The binder covers a patch of a Nudix hydrolase domain-containing protein from Chloroflexota, where a hydrophobic pocket formed largely by strands lies beside a short, proline-rich helical turn. Loops and strands carrying arginines and aromatic side chains border the patch. All structures and binding effects described here are computed, and none has been measured.

Target sequence: MMGQSPTTVQTVRDALQFPLPGHAARLSMAVRPRPGDRPDLPDPCPHEAAVLVLLYEREGQLVIPVTLRTQTVETHKGQLSLPGGAREPQDSDFAQTALRETCEELGIPENVLEIWGALTPLFIPPSRFCVHPYVGYASGVLALRPDPNEVAEVIEVPLQHLLDPATRQVETHVRGNQRFQVPFYRVASQKIWGATAMILGEFLALLSTAQGSGGRSA

Starting minibinder, 68 residues: MKKLLEKLENPNLEFGFEALLDDPFGEEALRKIKTKEDFEEYLKFLEKYGFNVEGADDSFFEEIKEKQ

Predicted complex (target, then binder):
Amino acid sequence: MMGQSPTTVQTVRDALQFPLPGHAARLSMAVRPRPGDRPDLPDPCPHEAAVLVLLYEREGQLVIPVTLRTQTVETHKGQLSLPGGAREPQDSDFAQTALRETCEELGIPENVLEIWGALTPLFIPPSRFCVHPYVGYASGVLALRPDPNEVAEVIEVPLQHLLDPATRQVETHVRGNQRFQVPFYRVASQKIWGATAMILGEFLALLSTAQGSGGRSA
Amino acid sequence: MKKLLEKLENPNLEFGFEALLDDPFGEEALRKIKTKEDFEEYLKFLEKYGFNVEGADDSFFEEIKEKQ
């Protein structure tokens, strides 16, 4: 890829100044068909949540933490998701929801986190949640202390791994006589799919757009 | 819950509820369905947004309650 340099902290921050690619970009990672899909949110949203695409440096590269949540129903282990949770009355806005939940789940202080921008809100039809994704950065050497009541495992996914086209794969799932195509990002022996994959899909598309427009700023 | 979902013979609803169970907000969503009235409102919402809810009945609601 001629002229392509590794994605840096500044590259990510600059990308957020571009128009968001939106729902069209997310559809590359949507299950097909996606029952109840729509590009906009219901009005009003029945339930509100926020999640954070958090970036920080680990061993010389940018990583994004995803979590395997501690489940109260044992049949649902293995879903990787972004840190986040439902909005609570004390949250002044959805960015505060994303910060609070991320800090609680990963055991990090809020004062090291900076929100850089928002991604397109996403409706999740089966749960009736409207999810407000944010992109943030943590400075310094970050020591995670995951809350075992919330998080069974944290996986720090290198950004370069998500940018590698080979990471995206598709499986066919069958229910009755219906076939569903399920795109996902393969992370070691785990998969990121569904709403989390759609959110990351928009984020990665935003980075690609920014690099194509001015990625040779050096 | 899986056997009940298979008995619905509604593949889109079946996949939708399996996706709900794998959804990061799925457990919280299930906790919000406490009464039969909540369940009926939930089904009406799903129909409004294009789901075929054929086969989702009281036995499905009772299974949701048992997960809480």
């Amino acid at each position: 890829m001629m002229g392509q340099s590794p994605t840096t902290v500044q590259t990510v921050r600059d990308a957020l100044q571009f128009p968001l690619p939106g729902h069209a970009a997310r559809l590359s990672m949507a299950v097909r068909p996606r029952p109840g899909d729509r590009p906009d949110l219901p009005d009003p949203c029945p339930h509100e949540a926020a999640v954070l695409v958090l970036l920080y440096e680990r061993e010389g590269q940018l990583v994004i933490p995803v979590t395997l949540r501690t489940q109260t129903v044992e049949t649902h282990k293995g879903q990787l998701s972004l840190p986040g949770g439902a909005r609570e009355p004390q949250d002044s806005d959805f960015a505060q929801t994303a910060l609070r939940e991320t800090c609680e789940e990963l055991g990090i202080p809020e004062n090291v986190l900076e929100i850089w921008g928002a991604l397109t809100p996403l409706f999740i039809p089966p749960s009736r949640f409207c999810v407000h994704p944010y992109v943030g950065y943590a400075s310094g050497v970050l020591a995670l202390r995951p809350d075992p009541n919330e998080v069974a495992e944290v996986i720090e996914v290198p950004l370069q791994h998500l940018l590698d086209p080979a990471t995206r794969q598709v499986e066919t799932h069958v229910r009755g006589n219906q076939r569903f195509q399920v795109p996902f990002y393969r992370v070691a022996s785990q998969k990121i799919w569904g709403a989390t994959a759609m959110i990351l899909g928009e984020f990665l598309a935003l980075l690609s757009t920014a690099q194509g427009s001015g990625g040779r700023s050096a | 819950m899986k056997k009940l979902l298979e008995k619905l013979e509604n593949p889109n609803l079946e996949f939708g509820f399996e996706a709900l169970l794998d959804d990061p907000f799925g457990e919280e969503a299930l906790r919000k369905i406490k009464t039969k009235e909540d369940f009926e409102e939930y089904l009406k919402f799903l129909e409004k947004y294009g789901f075929n809810v054929e086969g989702a009945d009281d036995s499905f609601f009772e299974e949701i309650k048992e997960k809480q």

In the starting model, the binder's first helix runs past target Arg175 and Trp193. Its second helix puts Phe25 into the pocket, while its third faces the target turn at Pro125, Pro126 and Ser127. Each variant is made from and compared with the reference, the best design so far, which at first is this starting sequence.

The first variant has arginine in place of Glu18, serine in place of Ala29 and asparagine in place of Phe45, and it scores below the reference. It cannot be placed reliably on the target, so only the old contacts offer clues. Binder Glu18 forms a salt bridge with target Arg175, which another arginine would probably repel. Binder Ala29 rests on target Ser127, and Phe45 on target Pro46, Phe123 and Arg128, where polar replacements may fit less well.

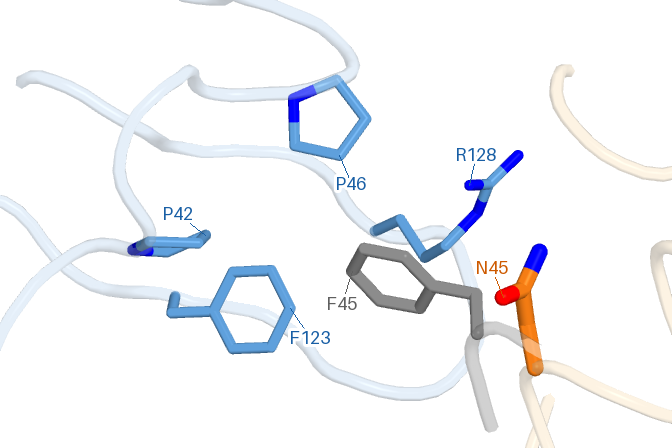
Asparagine (new, orange) in place of binder Phe45 (old, gray), with target Pro42, Pro46, Phe123 and Arg128 in blue. These views use one predicted model apiece and draw its polar contacts as dashes; the text counts only contacts that most of the models share.

With leucine in place of Asp22 and valine in place of Phe45, the modelled interaction gets weaker. At the end of the first helix, leucine keeps the backbone hydrogen bond to target Gln79 and the contact with Trp193, but cannot make aspartate's bond to target His76. In the third helix, the short valine reaches only target Arg128, leaving Pro46 and Phe123. Either loss could be responsible.

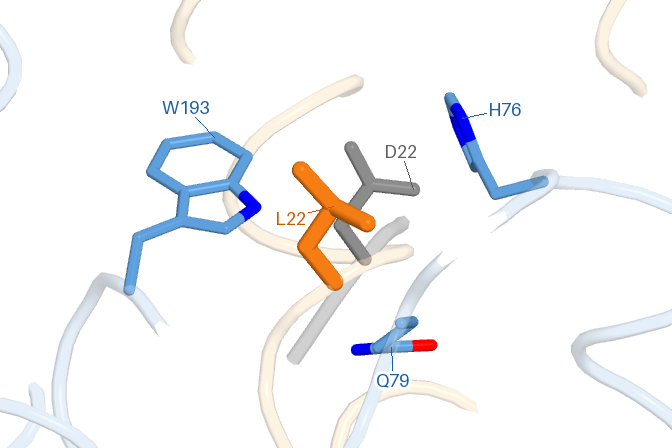
Leucine in place of binder Asp22, near target His76, Gln79 and Trp193.

A variant with isoleucine in place of Asn12, lysine in place of Phe25 and leucine in place of Lys32 is predicted to bind far more weakly. No dependable arrangement of the complex emerges. In the reference, binder Phe25 sits among target Ala49, Val51, Gly85, Ile124, Phe129 and Val131, and burying a charge there is a likely cost. The other mutations may contribute, since binder Asn12 touches target Pro35 and binder Lys32 lies against target His47 and Phe129.

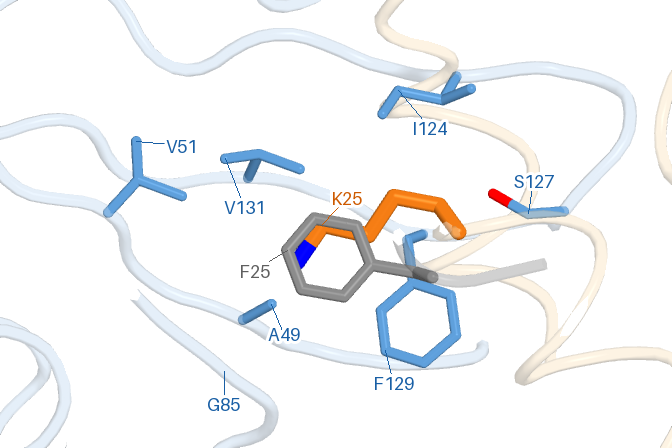
Lysine in place of binder Phe25, overlaid on the reference pose among target Ala49, Val51, Ile124, Phe129 and Val131.

Glycine in place of Asp23, together with leucine in place of Phe51, scores far below the reference. The binder's position becomes uncertain. Its Asp23 only grazes the target, but a flexible glycine could loosen the loop leading to the pocket. Binder Phe51, in a later loop, covers target Pro35, Gly36, Pro125 and Pro126, a surface that branched leucine may match poorly. The two effects cannot be separated.

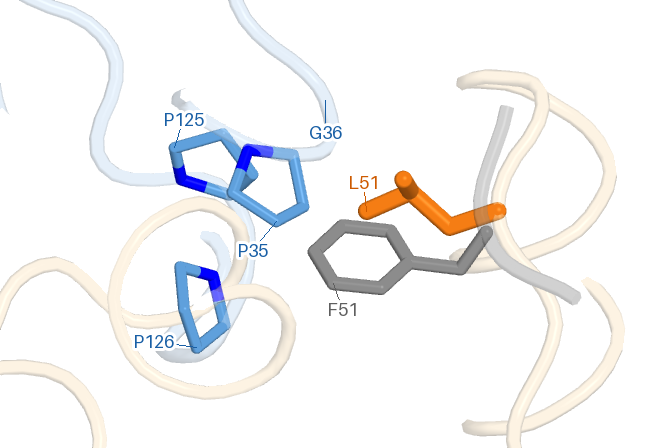
Leucine in place of binder Phe51, overlaid on the reference pose beside target Pro35, Gly36, Pro125 and Pro126.

Putting glutamine in place of Glu14 and methionine in place of Phe51 leaves predicted binding about the same. Glutamine leans on target Arg175 as glutamate does, and methionine keeps all three target prolines while losing Gly36. A flexible hydrophobic chain apparently can stand in for the ring here. Neither mutation is kept.

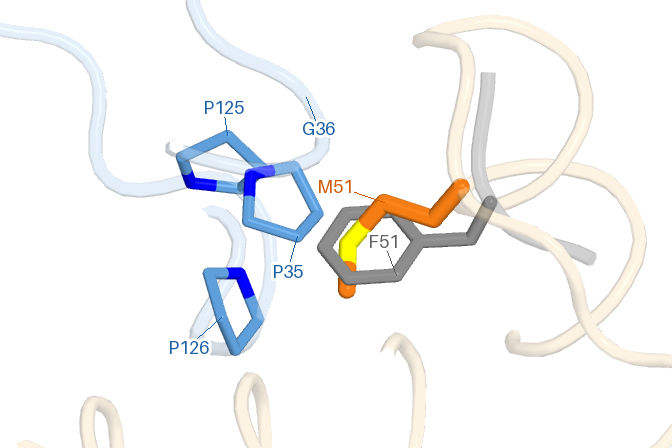
Methionine in place of binder Phe51, with target Pro35, Gly36, Pro125 and Pro126.

The next variant combines arginine in place of Asn12, aspartate in place of Glu14 and tyrosine in place of Phe45, and scores about level with the reference. The two first-helix positions largely withdraw from target Pro35 and Arg175. Tyrosine stays on target Arg128 and trades Pro46 and Phe123 for Pro125, hydrogen-bonding to its backbone. Gains and losses may cancel, and the reference stands.

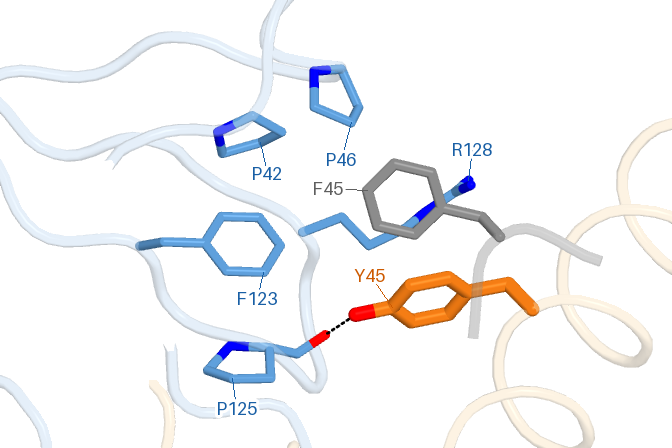
Tyrosine in place of binder Phe45, near target Pro46, Phe123, Pro125 and Arg128.

With alanine in place of Gly16 and phenylalanine in place of Glu27, the modelled interaction is essentially unchanged. Alanine, like glycine, only brushes target Pro126. In the second helix, phenylalanine gives up glutamate's hydrogen bonds to target Thr72 and lies against Gln71 and Thr75 instead, perhaps an even exchange. Neither mutation is carried forward.

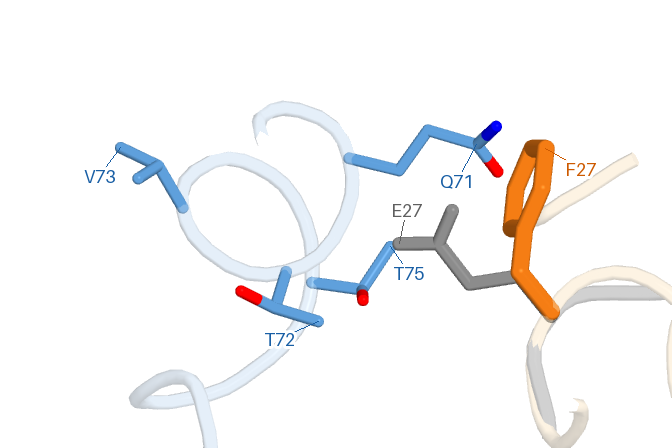
Phenylalanine in place of binder Glu27, beside target Gln71, Thr72, Val73 and Thr75.

Histidine in place of both Asn12 and Asp23, with tyrosine in place of Phe25, is predicted to bind more weakly. The complex is too uncertain for new contacts to be read. Tyrosine would bring a hydroxyl into the mostly nonpolar pocket, possibly without a hydrogen-bond partner. The histidines could also disturb the binder's loop or its contact with target Pro35.

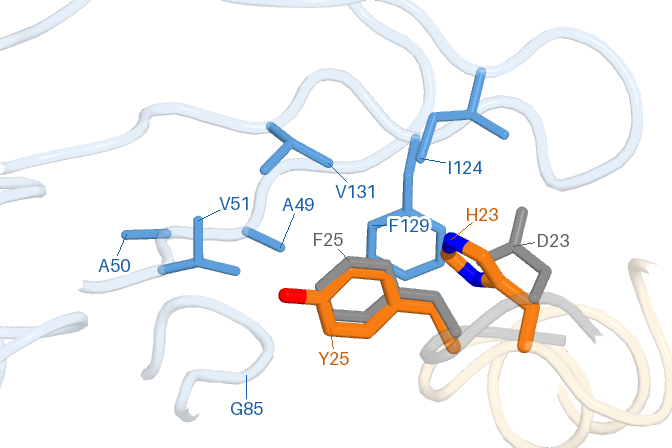
Tyrosine in place of binder Phe25 and histidine in place of Asp23, with target Ala49, Val51, Ile124, Phe129 and Val131.

Methionine in place of Phe15, asparagine in place of Asp22 and tryptophan in place of Phe25 make the modelled interaction much stronger. Tryptophan retains target Ala49, Val51, Ile124, Phe129 and Val131 and adds a hydrogen bond to Ser127, so its larger ring seems to satisfy both the nonpolar lining and a polar edge. Methionine keeps target Val31, Arg175 and Phe180 and exchanges His173 for Trp193. Asparagine hydrogen-bonds to target Gln79 and lets go of His76 and Trp193. The credit belongs to the three together, and this variant becomes the reference.

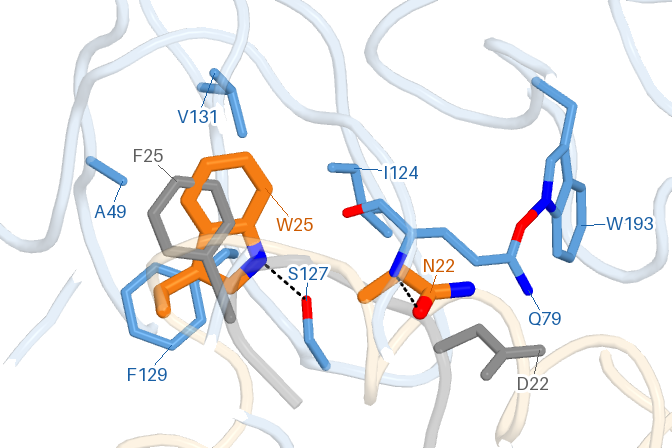
Tryptophan in place of binder Phe25 and asparagine in place of Asp22, with target Gln79, Ile124, Ser127, Phe129 and Trp193.

Against this new reference, glutamate in place of Leu21, leucine in place of Tyr42 and tryptophan in place of Phe45 give a variant predicted to bind far more weakly. Binder position 21 leaves target His76, and its backbone bond moves from target Gln71 to Gln79. Leucine still touches target Arg128 but loses tyrosine's hydrogen bond to the Pro126 backbone. Tryptophan keeps phenylalanine's partners and adds target Pro42, so the visible losses point toward the other two mutations, though its bulk may matter too.

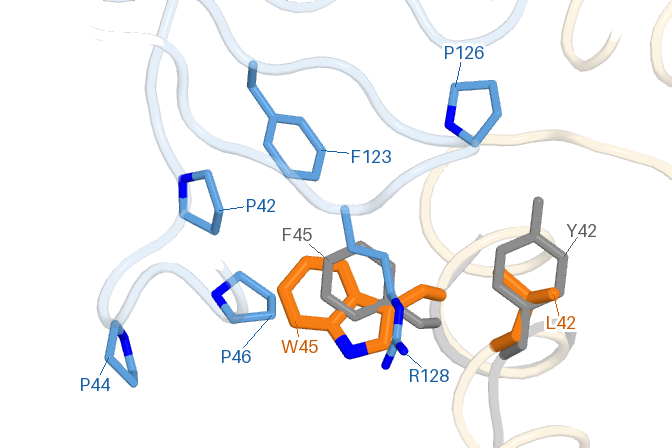
Tryptophan in place of binder Phe45 and leucine in place of Tyr42, near target Pro42, Pro46, Phe123, Pro126 and Arg128.

A variant carrying glutamate in place of Asp23 and methionine in place of Gly26 scores far below the reference. It has no trustworthy placement, and the old contacts explain little: binder Asp23 only skims target Ile124 and Ala195, and Gly26 has no consistent partner. Both flank binder Trp25, so longer side chains might distort the turn that presents it.

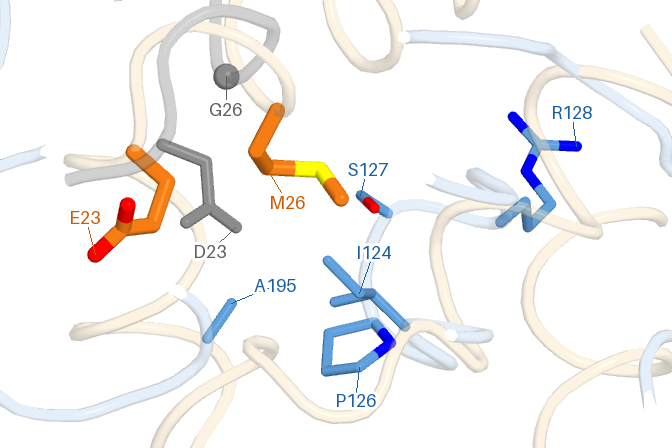
Glutamate in place of binder Asp23 and methionine in place of Gly26, overlaid on the reference pose near target Ile124, Ser127 and Ala195.

With glutamine in place of Glu14, phenylalanine in place of Leu21 and lysine in place of Glu27, the modelled interaction weakens. Glutamine settles against target Arg175, and binder position 27 has no lasting contact before or after. Phenylalanine loses both leucine's contact with target His76 and the backbone bond to Gln71. That is a plausible cause, especially as the same glutamine is tolerated in an earlier variant.

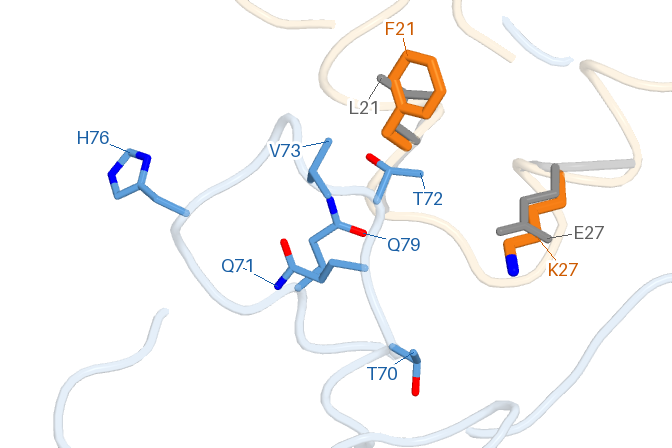
Phenylalanine in place of binder Leu21 and lysine in place of Glu27, with target Gln71, Thr72, His76 and Gln79.

Tyrosine in place of Lys32 and glutamine in place of Lys67 yield a design predicted to bind much more weakly. Its position on the target is unresolved. Binder Lys67, in the fourth helix, makes no regular contact, whereas Lys32 rests on target His47. A rigid ring may not fit where the flexible lysine does, although neither mutation is tested alone.

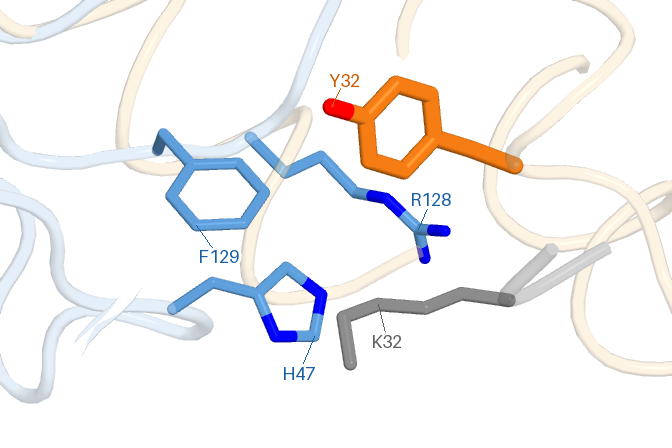
Tyrosine in place of binder Lys32, overlaid on the reference pose beside target His47, Arg128 and Phe129.

Glutamate in place of Asn12, paired with alanine in place of Gly16, scores above the reference. Glutamate keeps target Pro35 and loses Phe180, while alanine sits against target Pro126, which glycine hardly reaches. Nearby, binder Glu14 regains target Arg175. The added methyl may fill a small gap, and both replacements generally favor a helix. However, the earlier variant with this alanine shows no gain, so any benefit may depend on its neighbors. Both mutations enter the reference.

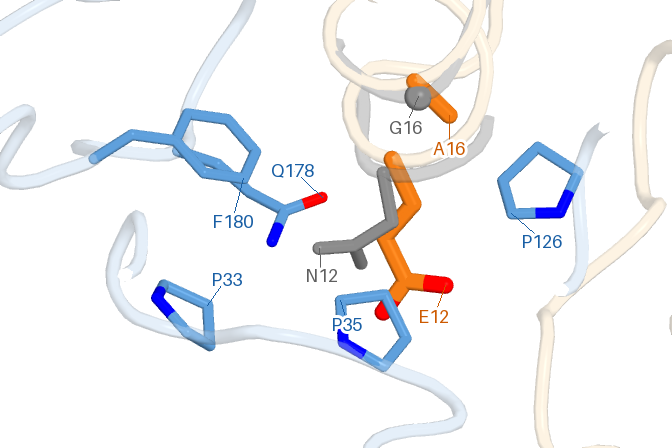
Glutamate in place of binder Asn12 and alanine in place of Gly16, near target Pro35, Pro126 and Phe180.

With methionine in place of Gly26 and aspartate in place of Asn52, the design is predicted to bind more weakly. Neither position engages the target consistently, before or after, so direct contacts do not explain the result. Binder Trp25 does lose target Ala195, which may reflect a small shift in the pocket.

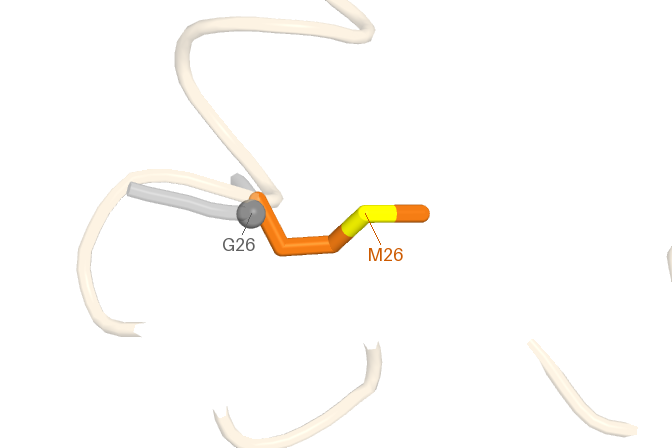
Methionine in place of binder Gly26, with no target residue close enough to be drawn.

Another variant has tyrosine in place of Glu18, methionine in place of Gly26 and glutamate in place of Lys48, and it scores below the reference. Tyrosine keeps target Trp193 and adds His76, but forfeits the salt bridge to Arg175. Binder position 48 gains a backbone bond to target Arg38, and methionine only grazes target Gln71. Binder Trp25 again loses target Ala195, so the methionine is as plausible a cause as the missing charge pair.

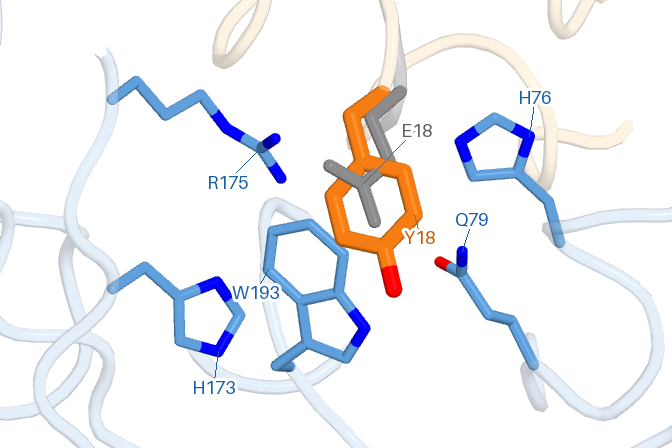
Tyrosine in place of binder Glu18, among target His76, Gln79, His173, Arg175 and Trp193.

Histidine in place of Asn22 and isoleucine in place of Trp25 weaken the modelled interaction. Histidine touches target Gln79 just as asparagine does. Isoleucine, however, reaches only target Ala49 and Phe129, losing Val51, Ile124, Val131, Ala195 and the hydrogen bond to Ser127. It is hydrophobic but seems too small for this pocket.

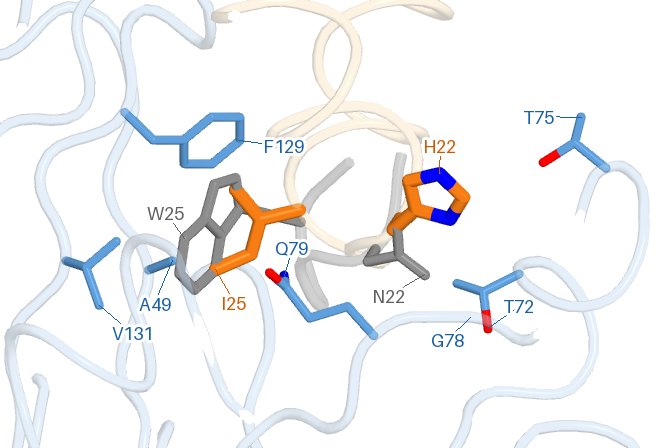
Isoleucine in place of binder Trp25 and histidine in place of Asn22, with target Ala49, Gln79, Phe129 and Val131.

A variant with asparagine in place of Phe45 and lysine in place of Tyr49 is predicted to bind far more weakly. Asparagine leaves target Pro46 and Phe123 and scarcely reaches Arg128. Lysine retains the backbone bond to target Gly36 and the contact with Phe123, but loses Pro125 and brings a positive charge close to Arg38. Removing two rings from the third helix while adding repulsion probably accounts for the drop.

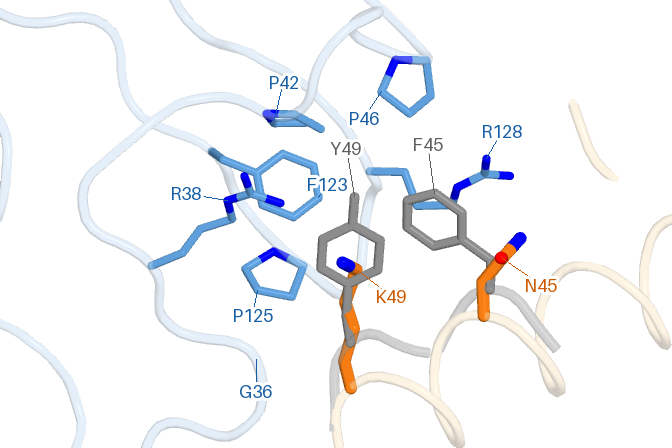
Lysine in place of binder Tyr49 and asparagine in place of Phe45, near target Gly36, Arg38, Pro46, Phe123, Pro125 and Arg128.

The best design therefore has glutamate in place of Asn12, methionine in place of Phe15, alanine in place of Gly16, asparagine in place of Asp22 and tryptophan in place of Phe25. It is predicted to bind far more tightly than the starting design, and its interface is modelled with confidence.

Final sequence: MKKLLEKLENPELEMAFEALLNDPWGEEALRKIKTKEDFEEYLKFLEKYGFNVEGADDSFFEEIKEKQ

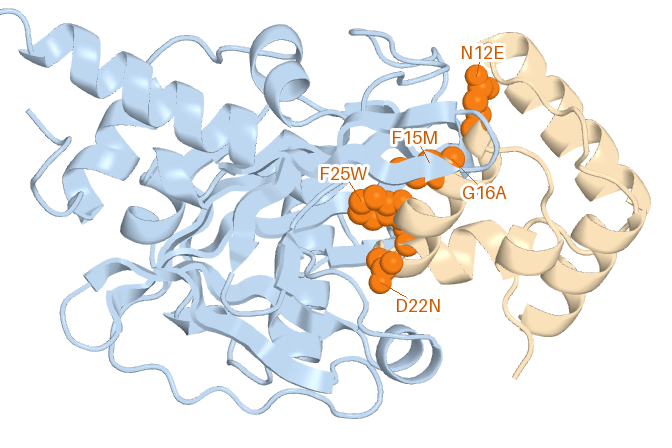
The whole final complex, with the target pale blue, the binder pale orange and the side chains that differ from the start as orange spheres.

The predictions favor a large aromatic side chain at binder position 25, with tryptophan both filling the pocket and hydrogen-bonding to target Ser127. Its gain comes together with binder Met15, which lies against target Val31, Phe180 and Trp193, and binder Asn22, beside target Gln79. Elsewhere on the first helix, the favored design pairs Glu12 with a small Ala16 against target Pro126, sets an acidic Glu18 opposite target Arg175, and retains Leu21. On the third helix, the predictions favor rings at binder positions 42, 45 and 49 to cover the target's prolines, Phe123 and arginines, with Tyr42 also bonding to the backbone of target Pro126. Tyrosine appears acceptable at binder position 45, as does methionine at 51.

The predictions disfavor variants with lysine, tyrosine or isoleucine at binder position 25, a small side chain at 45, or a positive charge facing target Arg38 or Arg175. Binder Asp23, Gly26 and Lys32 also seem best left alone, since every variant that changes one scores below its reference despite their modest or absent contacts. Because all mutations are tried in combination, these preferences for individual positions remain inferences.